Mutating a nanobody against a Planctomycetales transport-associated protein

The starting design is a 118-residue nanobody that sits against a helix and neighbouring loops of a transport-associated protein from Planctomycetales. All structures and binding effects here are computed, not measured, and could be wrong.

Target sequence: MEALAPACALVDHVHGLLSQSPHIAPRDLQVIADEGAVRLHGTVGSFFQKQMAQELLRRVDGVERIENLLQVNW

Starting nanobody: EVQLVESGGGLVQPGGSLRLSCAASGYTVSTNSNGWYRQAPGKGREFVAAINKDGDTEYADSVKGRFTISRDNSKNTVYLQMNSLRAEDTAVYYCAAELLGGDEGDYWGQGTQVTVSS

Structure prediction before any mutation:
């Protein structure tokens, strides 16, 4: 599975970071690397949490663009 | 096809007011979530306010008490009333739609400039 190593490592890191955040609490989180972008799917409880997920990822090496498709269940 | 067209931006003095409008077509405002985001030069786009199909609202802490989101379902239009404007509110304001339960992602307008300057 060597062809997925850089994208897979980034996906795993991002997934762990978001899942372990006490302030975001996502449900059904999926992280997909897509041609220089990280795409987020899942559910959060507020637009603040959706925005926080995006701001948290801005600090991660290797994340150049974010497609934030988290649904807000409110 | 979904279209969102913002209007109502302009130049205003600190402490002033503006009302932004977002004329929507291609979907029904009253059955979806709609919101406003803004982007200042050199910064990322940030959440401002949202309203859902049930009329519930959420605001960023930086605008609570000063901004009010609303909608007129007969006009399929979303509004942002901005009061007590400050220099830090200067940004391009974007209307957005988030279709509940769908996989299409967010839809965005072209933006309207708001400039708060003394």
């Amino acid at each position: 599975m060597e062809a997925l190593a850089p994208a897979c490592a980034l996906v795993d890191h991002v997934h762990g970071l978001l899942s372990q955040s006490p302030h975001i609490a996502p449900r059904d989180l999926q992280v997909i690397a897509d041609e220089g972008a990280v795409r987020l799917h899942g559910t959060v409880g507020s637009f603040f949490q959706k925005q926080m997920a995006q701001e948290l990822l801005r600090r991660v090496d290797g994340v150049e663009r974010i497609e934030n498709l988290l649904q807000v269940n409110w | 096809e979904v279209q969102l067209v913002e209007s109502g931006g302009g130049l205003v003095q600190p402490g002033g007011s503006l009302r932004l409008s977002c004329a929507a077509s291609g979907y029904t405002v009253s059955t979806n979530s709609n919101g406003w985001y803004r982007q200042a030069p050199g910064k990322g786009r940030e959440f401002v306010a949202a309203i859902n199909k049930d009329g519930d609202t959420e605001y960023a802490d930086s605008v609570k008490g000063r901004f009010t989101i609303s909608r007129d379902n007969s006009k399929n239009t979303v509004y942002l009333q901005m009061n007590s404007l400050r220099a830090e509110d200067t940004a391009v304001y974007y209307c957005a739609a988030e279709l509940l339960g769908g996989d299409e992602g967010d839809y965005w307008g072209q933006g309207t400039q708001v400039t708060v300057s003394s």

Residues are numbered sequentially along each chain, not by an antibody scheme. Of the binder's three variable loops, CDR2 makes the most contacts. Its A50 lies against target F47 and W74, and its N52 touches W74 and hydrogen-bonds to that residue's backbone. Binder E58 rests against target S46, F47 and W74 and hydrogen-bonds to the backbone of F47 and F48.

In CDR1, S33 also hydrogen-bonds to target W74, while D106 in CDR3 forms a salt bridge with target K50. The framework's R45 and F47 make backbone hydrogen bonds with target Q51, and the binder's F47 meets the target's own F47. Each mutant is made from and compared with the parent sequence, the best design up to that point.

If the binder is given L99→F in CDR3, it is predicted to bind about as strongly. L99 has no steady contact with the target, and the larger ring only grazes target Q71. Extra hydrophobic surface probably offers little when there is almost nothing to bury it against. The parent sequence stays.

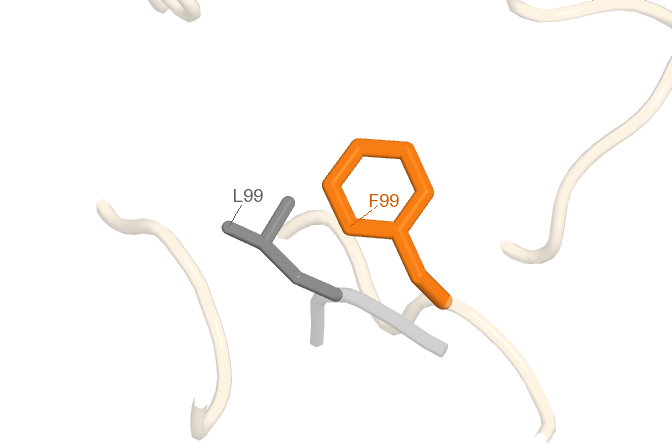
L99→F, with no target residue near enough to draw; close-ups show old side chains in gray, new ones in orange and target residues in blue. Only one of the repeated predictions is pictured each time, with dashes for its possible hydrogen bonds; some don't hold up in repeat predictions, and the text doesn't count them.

Scoring of A50→P with E58→T, both in CDR2, places the mutant below the parent sequence, and it is dropped. No reliable pose emerges, so its contacts are unknown. Proline constrains the backbone beside target F47 and W74, while threonine may be too short to keep glutamate's hydrogen bonds. Either could be responsible.

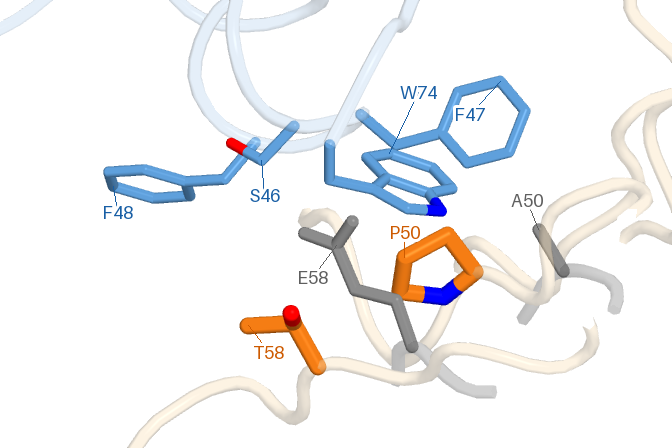
A50→P and E58→T with target S46, F47, F48 and W74.

Due to N52→V and E58→F, the predicted strength of the interaction is little changed, but the binder sits differently. Both CDR2 positions leave target W74: V52 meets target H23 and F48, and F58 lies against target M52, E55, L56 and R59. Hydrophobic contacts elsewhere seem to replace the lost hydrogen bonds, so this says little about what suits the original site. The parent sequence is retained.

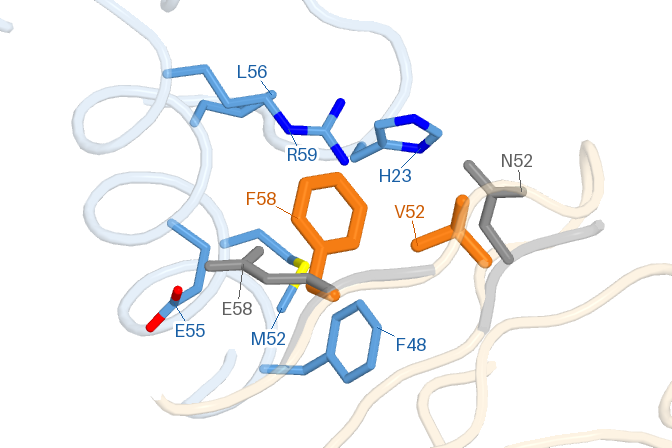
N52→V and E58→F with target H23, F48, M52, E55, L56 and R59, the old binder laid onto the new pose.

With S33→D in CDR1 and E98→F in CDR3, the binder is expected to bind more strongly. D33 keeps serine's hydrogen bond to target W74. Where E98 only brushed target F47, L70, Q71 and V72, F98 settles against F47. Pairing aromatic rings or removing a poorly placed charge could help, as could aspartate's ability to accept hydrogen bonds, but the effects cannot be separated. This mutant becomes the parent sequence.

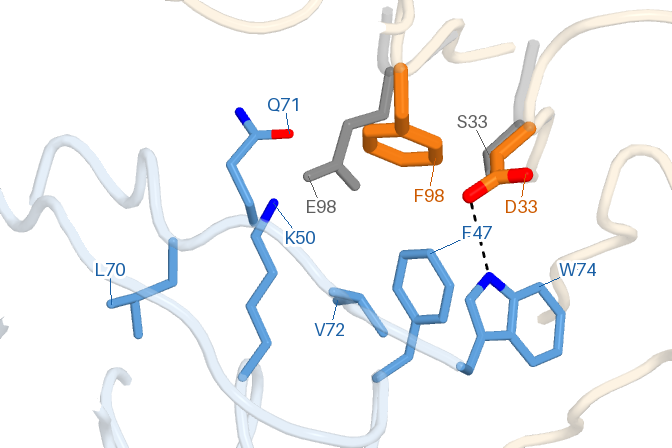
S33→D and E98→F with target F47, K50, L70, Q71, V72 and W74.

Scoring of G105→M with D106→S in CDR3 puts the mutant far below the parent sequence, without a dependable pose. Serine lacks the charge for D106's salt bridge to target K50. Methionine adds bulk and limits flexibility where glycine only skimmed target L69. Both are plausible costs, and neither is kept.

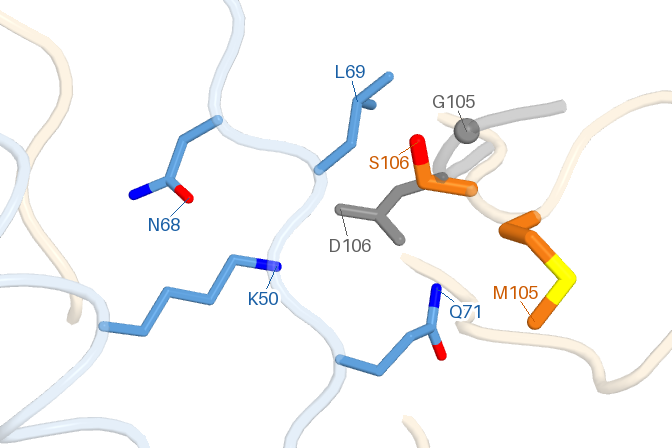
G105→M and D106→S, laid onto the earlier pose, with target K50, N68, L69 and Q71.

Due to T57→P and E58→R in CDR2, the modelled interaction is severely undermined, and the binder cannot be placed with confidence. T57 had little contact with target W74, but proline may distort the local backbone. Arginine reverses the charge at 58 and cannot accept hydrogen bonds from the backbone of target F47 and F48 as glutamate can. The pair is discarded.

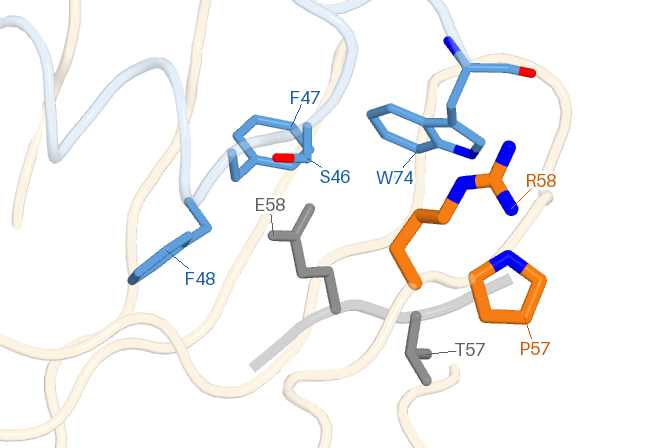
T57→P and E58→R with target S46, F47, F48 and W74.

If the binder is changed by F98→Q alone, it is predicted to bind more strongly. Position 98 gives up its ring contact with target F47, lying instead against target Q71 and hydrogen-bonding to the backbone of V72. Elsewhere, binder E104 comes to rest against target H41, and binder F47 loses some contact with target Q51. An amide that can pair with exposed backbone appears to suit this spot better than a hydrophobic ring. Q98 joins the parent sequence.

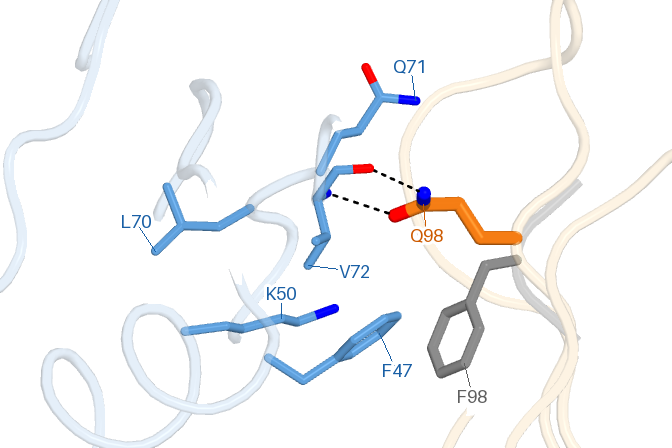
F98→Q with target F47, K50, L70, Q71 and V72.

Scoring of D33→Y in CDR1 with E104→V in CDR3 ranks the mutant far below the parent sequence. Tyrosine spreads over target F47, V72, N73 and W74 and hydrogen-bonds to the W74 backbone. Valine, however, gives up E104's hydrogen bond and contact with target H41 and only grazes Q71. Binder R45 also loses a backbone hydrogen bond with target Q54. More contacts at one position do not ensure a better design, and neither mutation is kept.

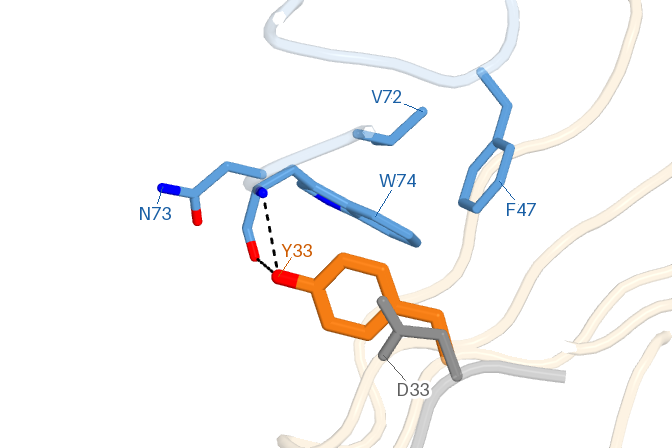
D33→Y with target F47, V72, N73 and W74.

Due to A50→I and I51→M in CDR2, the computed interaction is greatly weakened, leaving no trustworthy pose. Alanine's methyl group sat against target F47 and W74, and branched isoleucine may not fit there. I51 hardly reached W74, but its replacement could also contribute. The parent sequence stands.

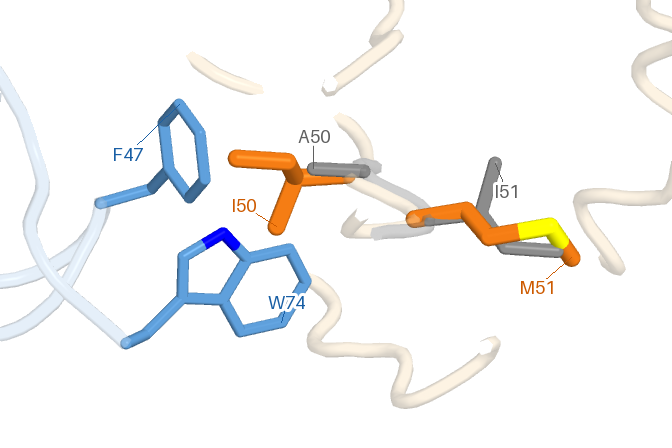
A50→I and I51→M, laid onto the earlier pose, with target F47 and W74.

If the binder carries T57→S in CDR2 and E104→I in CDR3, it is expected to bind less strongly. Serine, like threonine, just brushes target W74. Isoleucine loses glutamate's hydrogen bond and contact with target H41, making only faint contact with L69 and Q71. This resembles the valine mutant and suggests that H41 prefers a polar partner, though neither mutant isolates position 104. The pair is set aside.

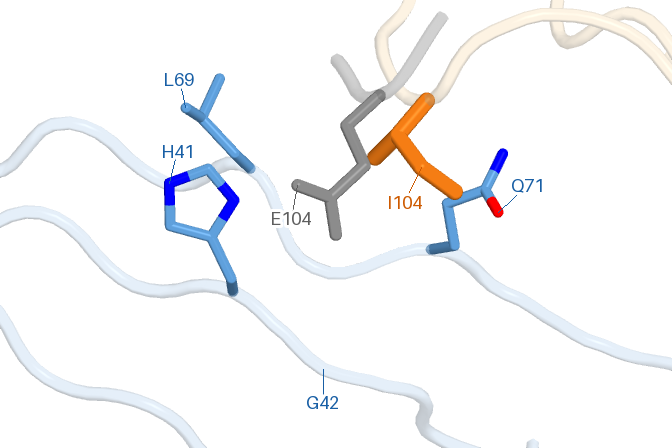
E104→I with target H41, G42, L69 and Q71.

Scoring of A50→D with E58→I in CDR2 leaves the mutant far behind the parent sequence, with no credible pose, and it is dropped. Aspartate would put a charge against target F47 and W74, where shedding water is probably costly. Isoleucine has no polar group to replace E58's hydrogen bonds to the target backbone.

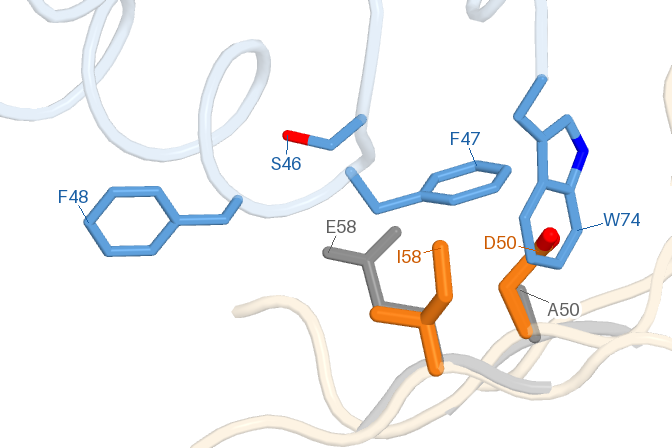
A50→D and E58→I, laid onto the earlier pose, with target S46, F47, F48 and W74.

Due to L99→F and G102→H in CDR3, the predicted interaction is reinforced. Neither position had a steady target contact before. Now F99, H102 and the unchanged G101 all make backbone hydrogen bonds with target Q71, and binder L100 lies against target Q71 and N73. Binder D33 and E104 lose their close fit against target W74 and H41, respectively.

Because the new bonds involve backbone, the mutations may act by reshaping the loop. L99→F alone made little difference earlier, but that was in a parent without D33 or Q98, so H102 cannot be given sole credit. Both mutations enter the parent sequence.

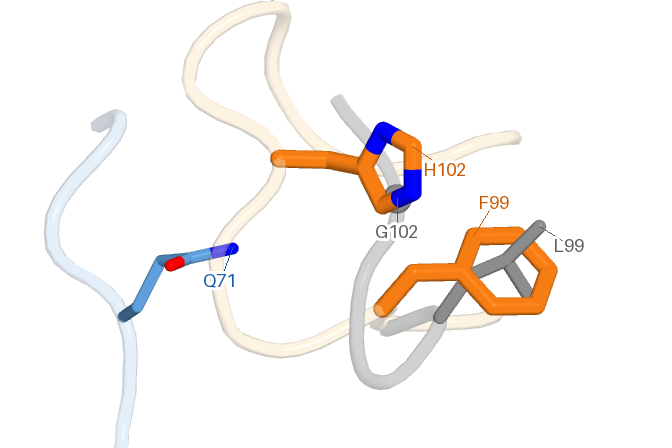
L99→F and G102→H with target Q71.

If the binder receives Q98→E, restoring the starting residue, it is predicted to bind far less strongly. Glutamate forms a salt bridge with target K50 but abandons glutamine's contacts with target Q71 and V72, including the hydrogen bond to the V72 backbone. Binder F99, G101 and H102 all lose their bonds to Q71 as well. The side chains are almost the same size, so the neutral amide, which can donate a hydrogen bond, seems to anchor the loop in a way the charge cannot. Q98 stays.

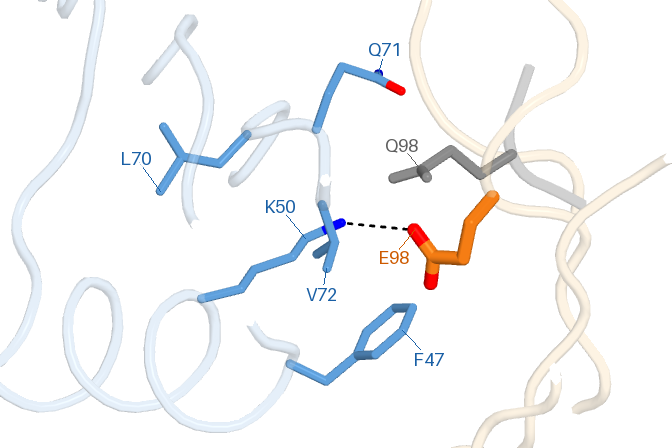
Q98→E with target F47, K50, L70, Q71 and V72.

Scoring of I51→S with N52→A in CDR2 sets the mutant far below the parent sequence. Position 51 still hardly reaches target W74, and A52 touches it without asparagine's hydrogen bond to its backbone. Binder D33 also loses its bond to W74, while binder E58 trades close contact with that residue for a hydrogen bond. The arrangement around the tryptophan appears disturbed, and the pair is not carried forward.

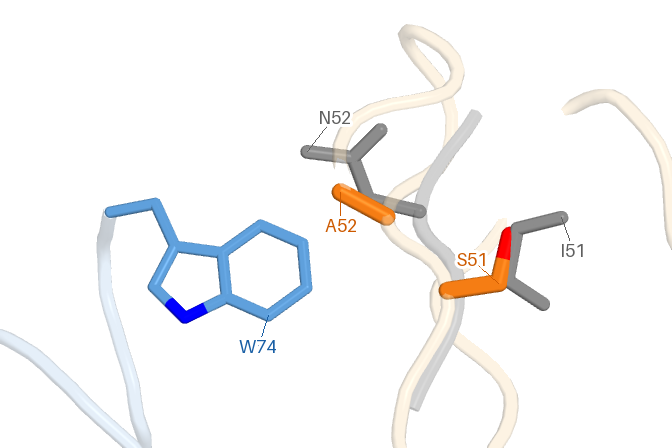
I51→S and N52→A with target W74.

Due to N52→Y in CDR2 and D103→Q in CDR3, the modelled interaction is badly undermined, and no convincing pose is found. Tyrosine may be too large to take over asparagine's bond to the backbone of target W74. Glutamine lengthens and neutralizes a side chain that was hydrogen-bonded to target H41. With two polar contacts altered at once, the cause is unresolved, and the parent sequence remains.

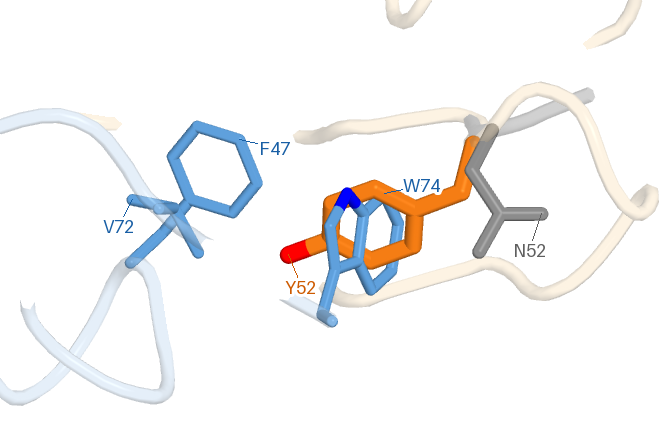
N52→Y, laid onto the earlier pose, with target F47, V72 and W74.

If I51→Y is made on its own, the binder is expected to bind less strongly. Both side chains make only marginal contact with target W74, so the contacts do not explain the loss. This position usually faces a nanobody's core, where tyrosine might disturb the support for CDR2. Isoleucine is kept.

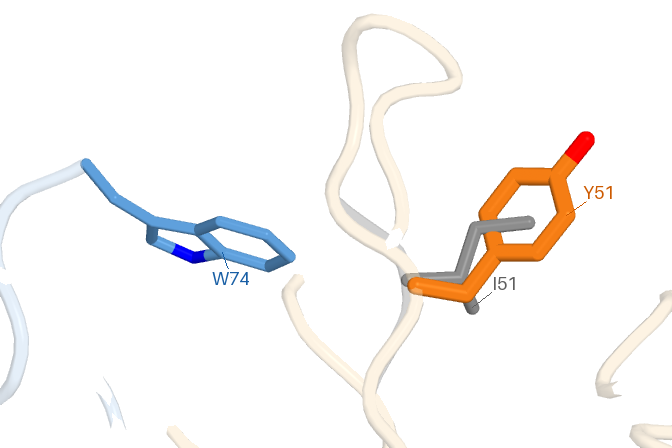
I51→Y with target W74.

Scoring of T57→F with E58→Q in CDR2 places the mutant below the parent sequence. F57 is as peripheral to target W74 as threonine was. Q58 still lies against target S46, F47 and W74 and bonds to the F47 backbone, but the bond to F48 is gone. Binder D56 gains contact with W74, while D33 loses its hydrogen bond there. A carboxylate may suit these backbone groups at the start of a target helix better than an amide, although F57 could share the blame. Neither mutation is kept.

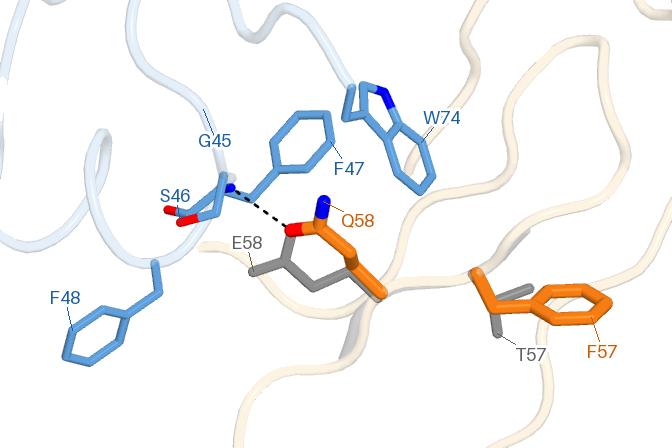
T57→F and E58→Q with target G45, S46, F47, F48 and W74.

Due to D33→W in CDR1 and G101→Y in CDR3, the computed interaction is sharply weakened, and the pose becomes uncertain. Tryptophan may crowd target W74, to which D33 was hydrogen-bonded. Tyrosine may deny the loop the shape that lets G101 make its backbone bond with target Q71. The parent sequence is unchanged.

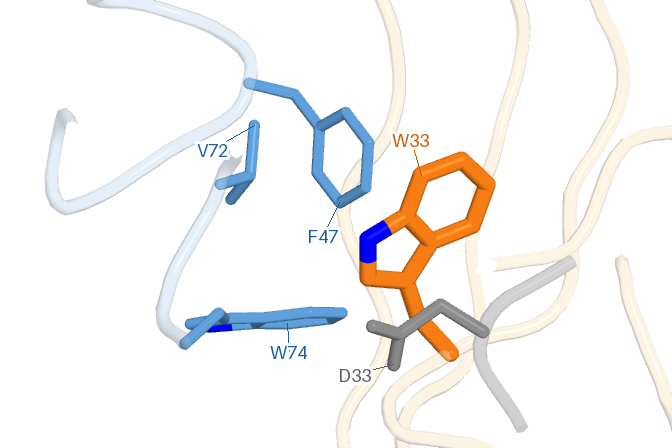
D33→W with target F47, V72 and W74.

If the binder is altered only by A50→L, it is predicted to bind far less strongly, with no reliable pose. This isolates position 50, previously changed only in pairs. Leucine is hydrophobic like alanine, so size is the likely problem: the space against target F47 and W74 seems to hold little more than a methyl group. Alanine is retained.

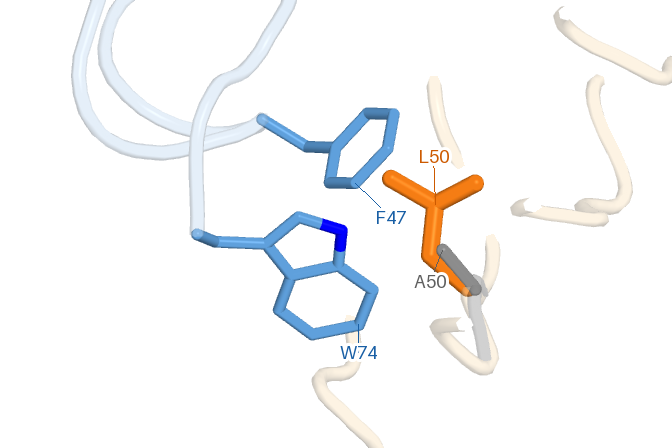
A50→L, laid onto the earlier pose, with target F47 and W74.

The best design overall differs from the start by S33→D, E98→Q, L99→F and G102→H. Its predicted binding is far better than the starting design's, and its modelled interface is moderately confident.

Final nanobody: EVQLVESGGGLVQPGGSLRLSCAASGYTVSTNDNGWYRQAPGKGREFVAAINKDGDTEYADSVKGRFTISRDNSKNTVYLQMNSLRAEDTAVYYCAAQFLGHDEGDYWGQGTQVTVSS

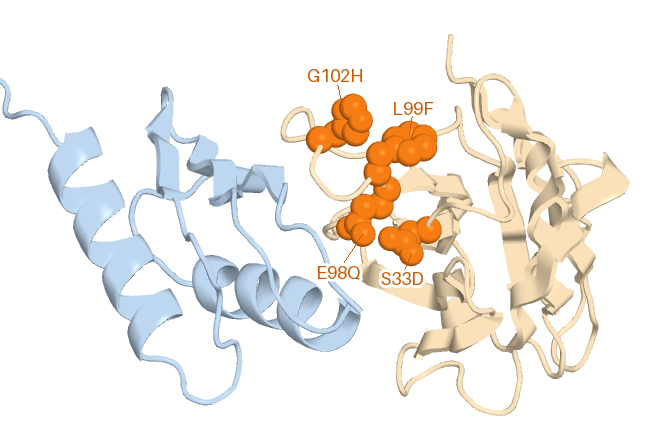
The whole final complex, with the target in pale blue, the binder in pale orange and side chains that differ from the start as orange spheres.

Around target F47 and W74, the predictions favor a close fit made with modest side chains. The binder needs a small alanine at 50 and appears best served by compact hydrogen-bonding residues, D33 and N52, with E58 reaching the backbone of target F47 and F48. Framework F47 and R45 add contacts with the target helix, and I51 is worth keeping despite its slight contact.

Along target Q71 to N73, the predictions favor a neutral glutamine at binder position 98, bonded to the V72 backbone, followed by F99, L100, G101 and H102 in a loop that engages Q71. Acidic residues seem useful at binder 103 and 104, near target H41, and at 106, opposite target K50, though that evidence comes from paired mutations.

The clearest things to avoid are bulk at binder position 50, glutamate at 98 and tyrosine at 51. Paired mutations also caution against large aromatics at 33, hydrophobic residues at 104, prolines in CDR2 and giving up the hydrogen bonds of N52 or E58. In these models, the target rewards well-placed hydrogen bonds, many involving backbone, more than added hydrophobic surface.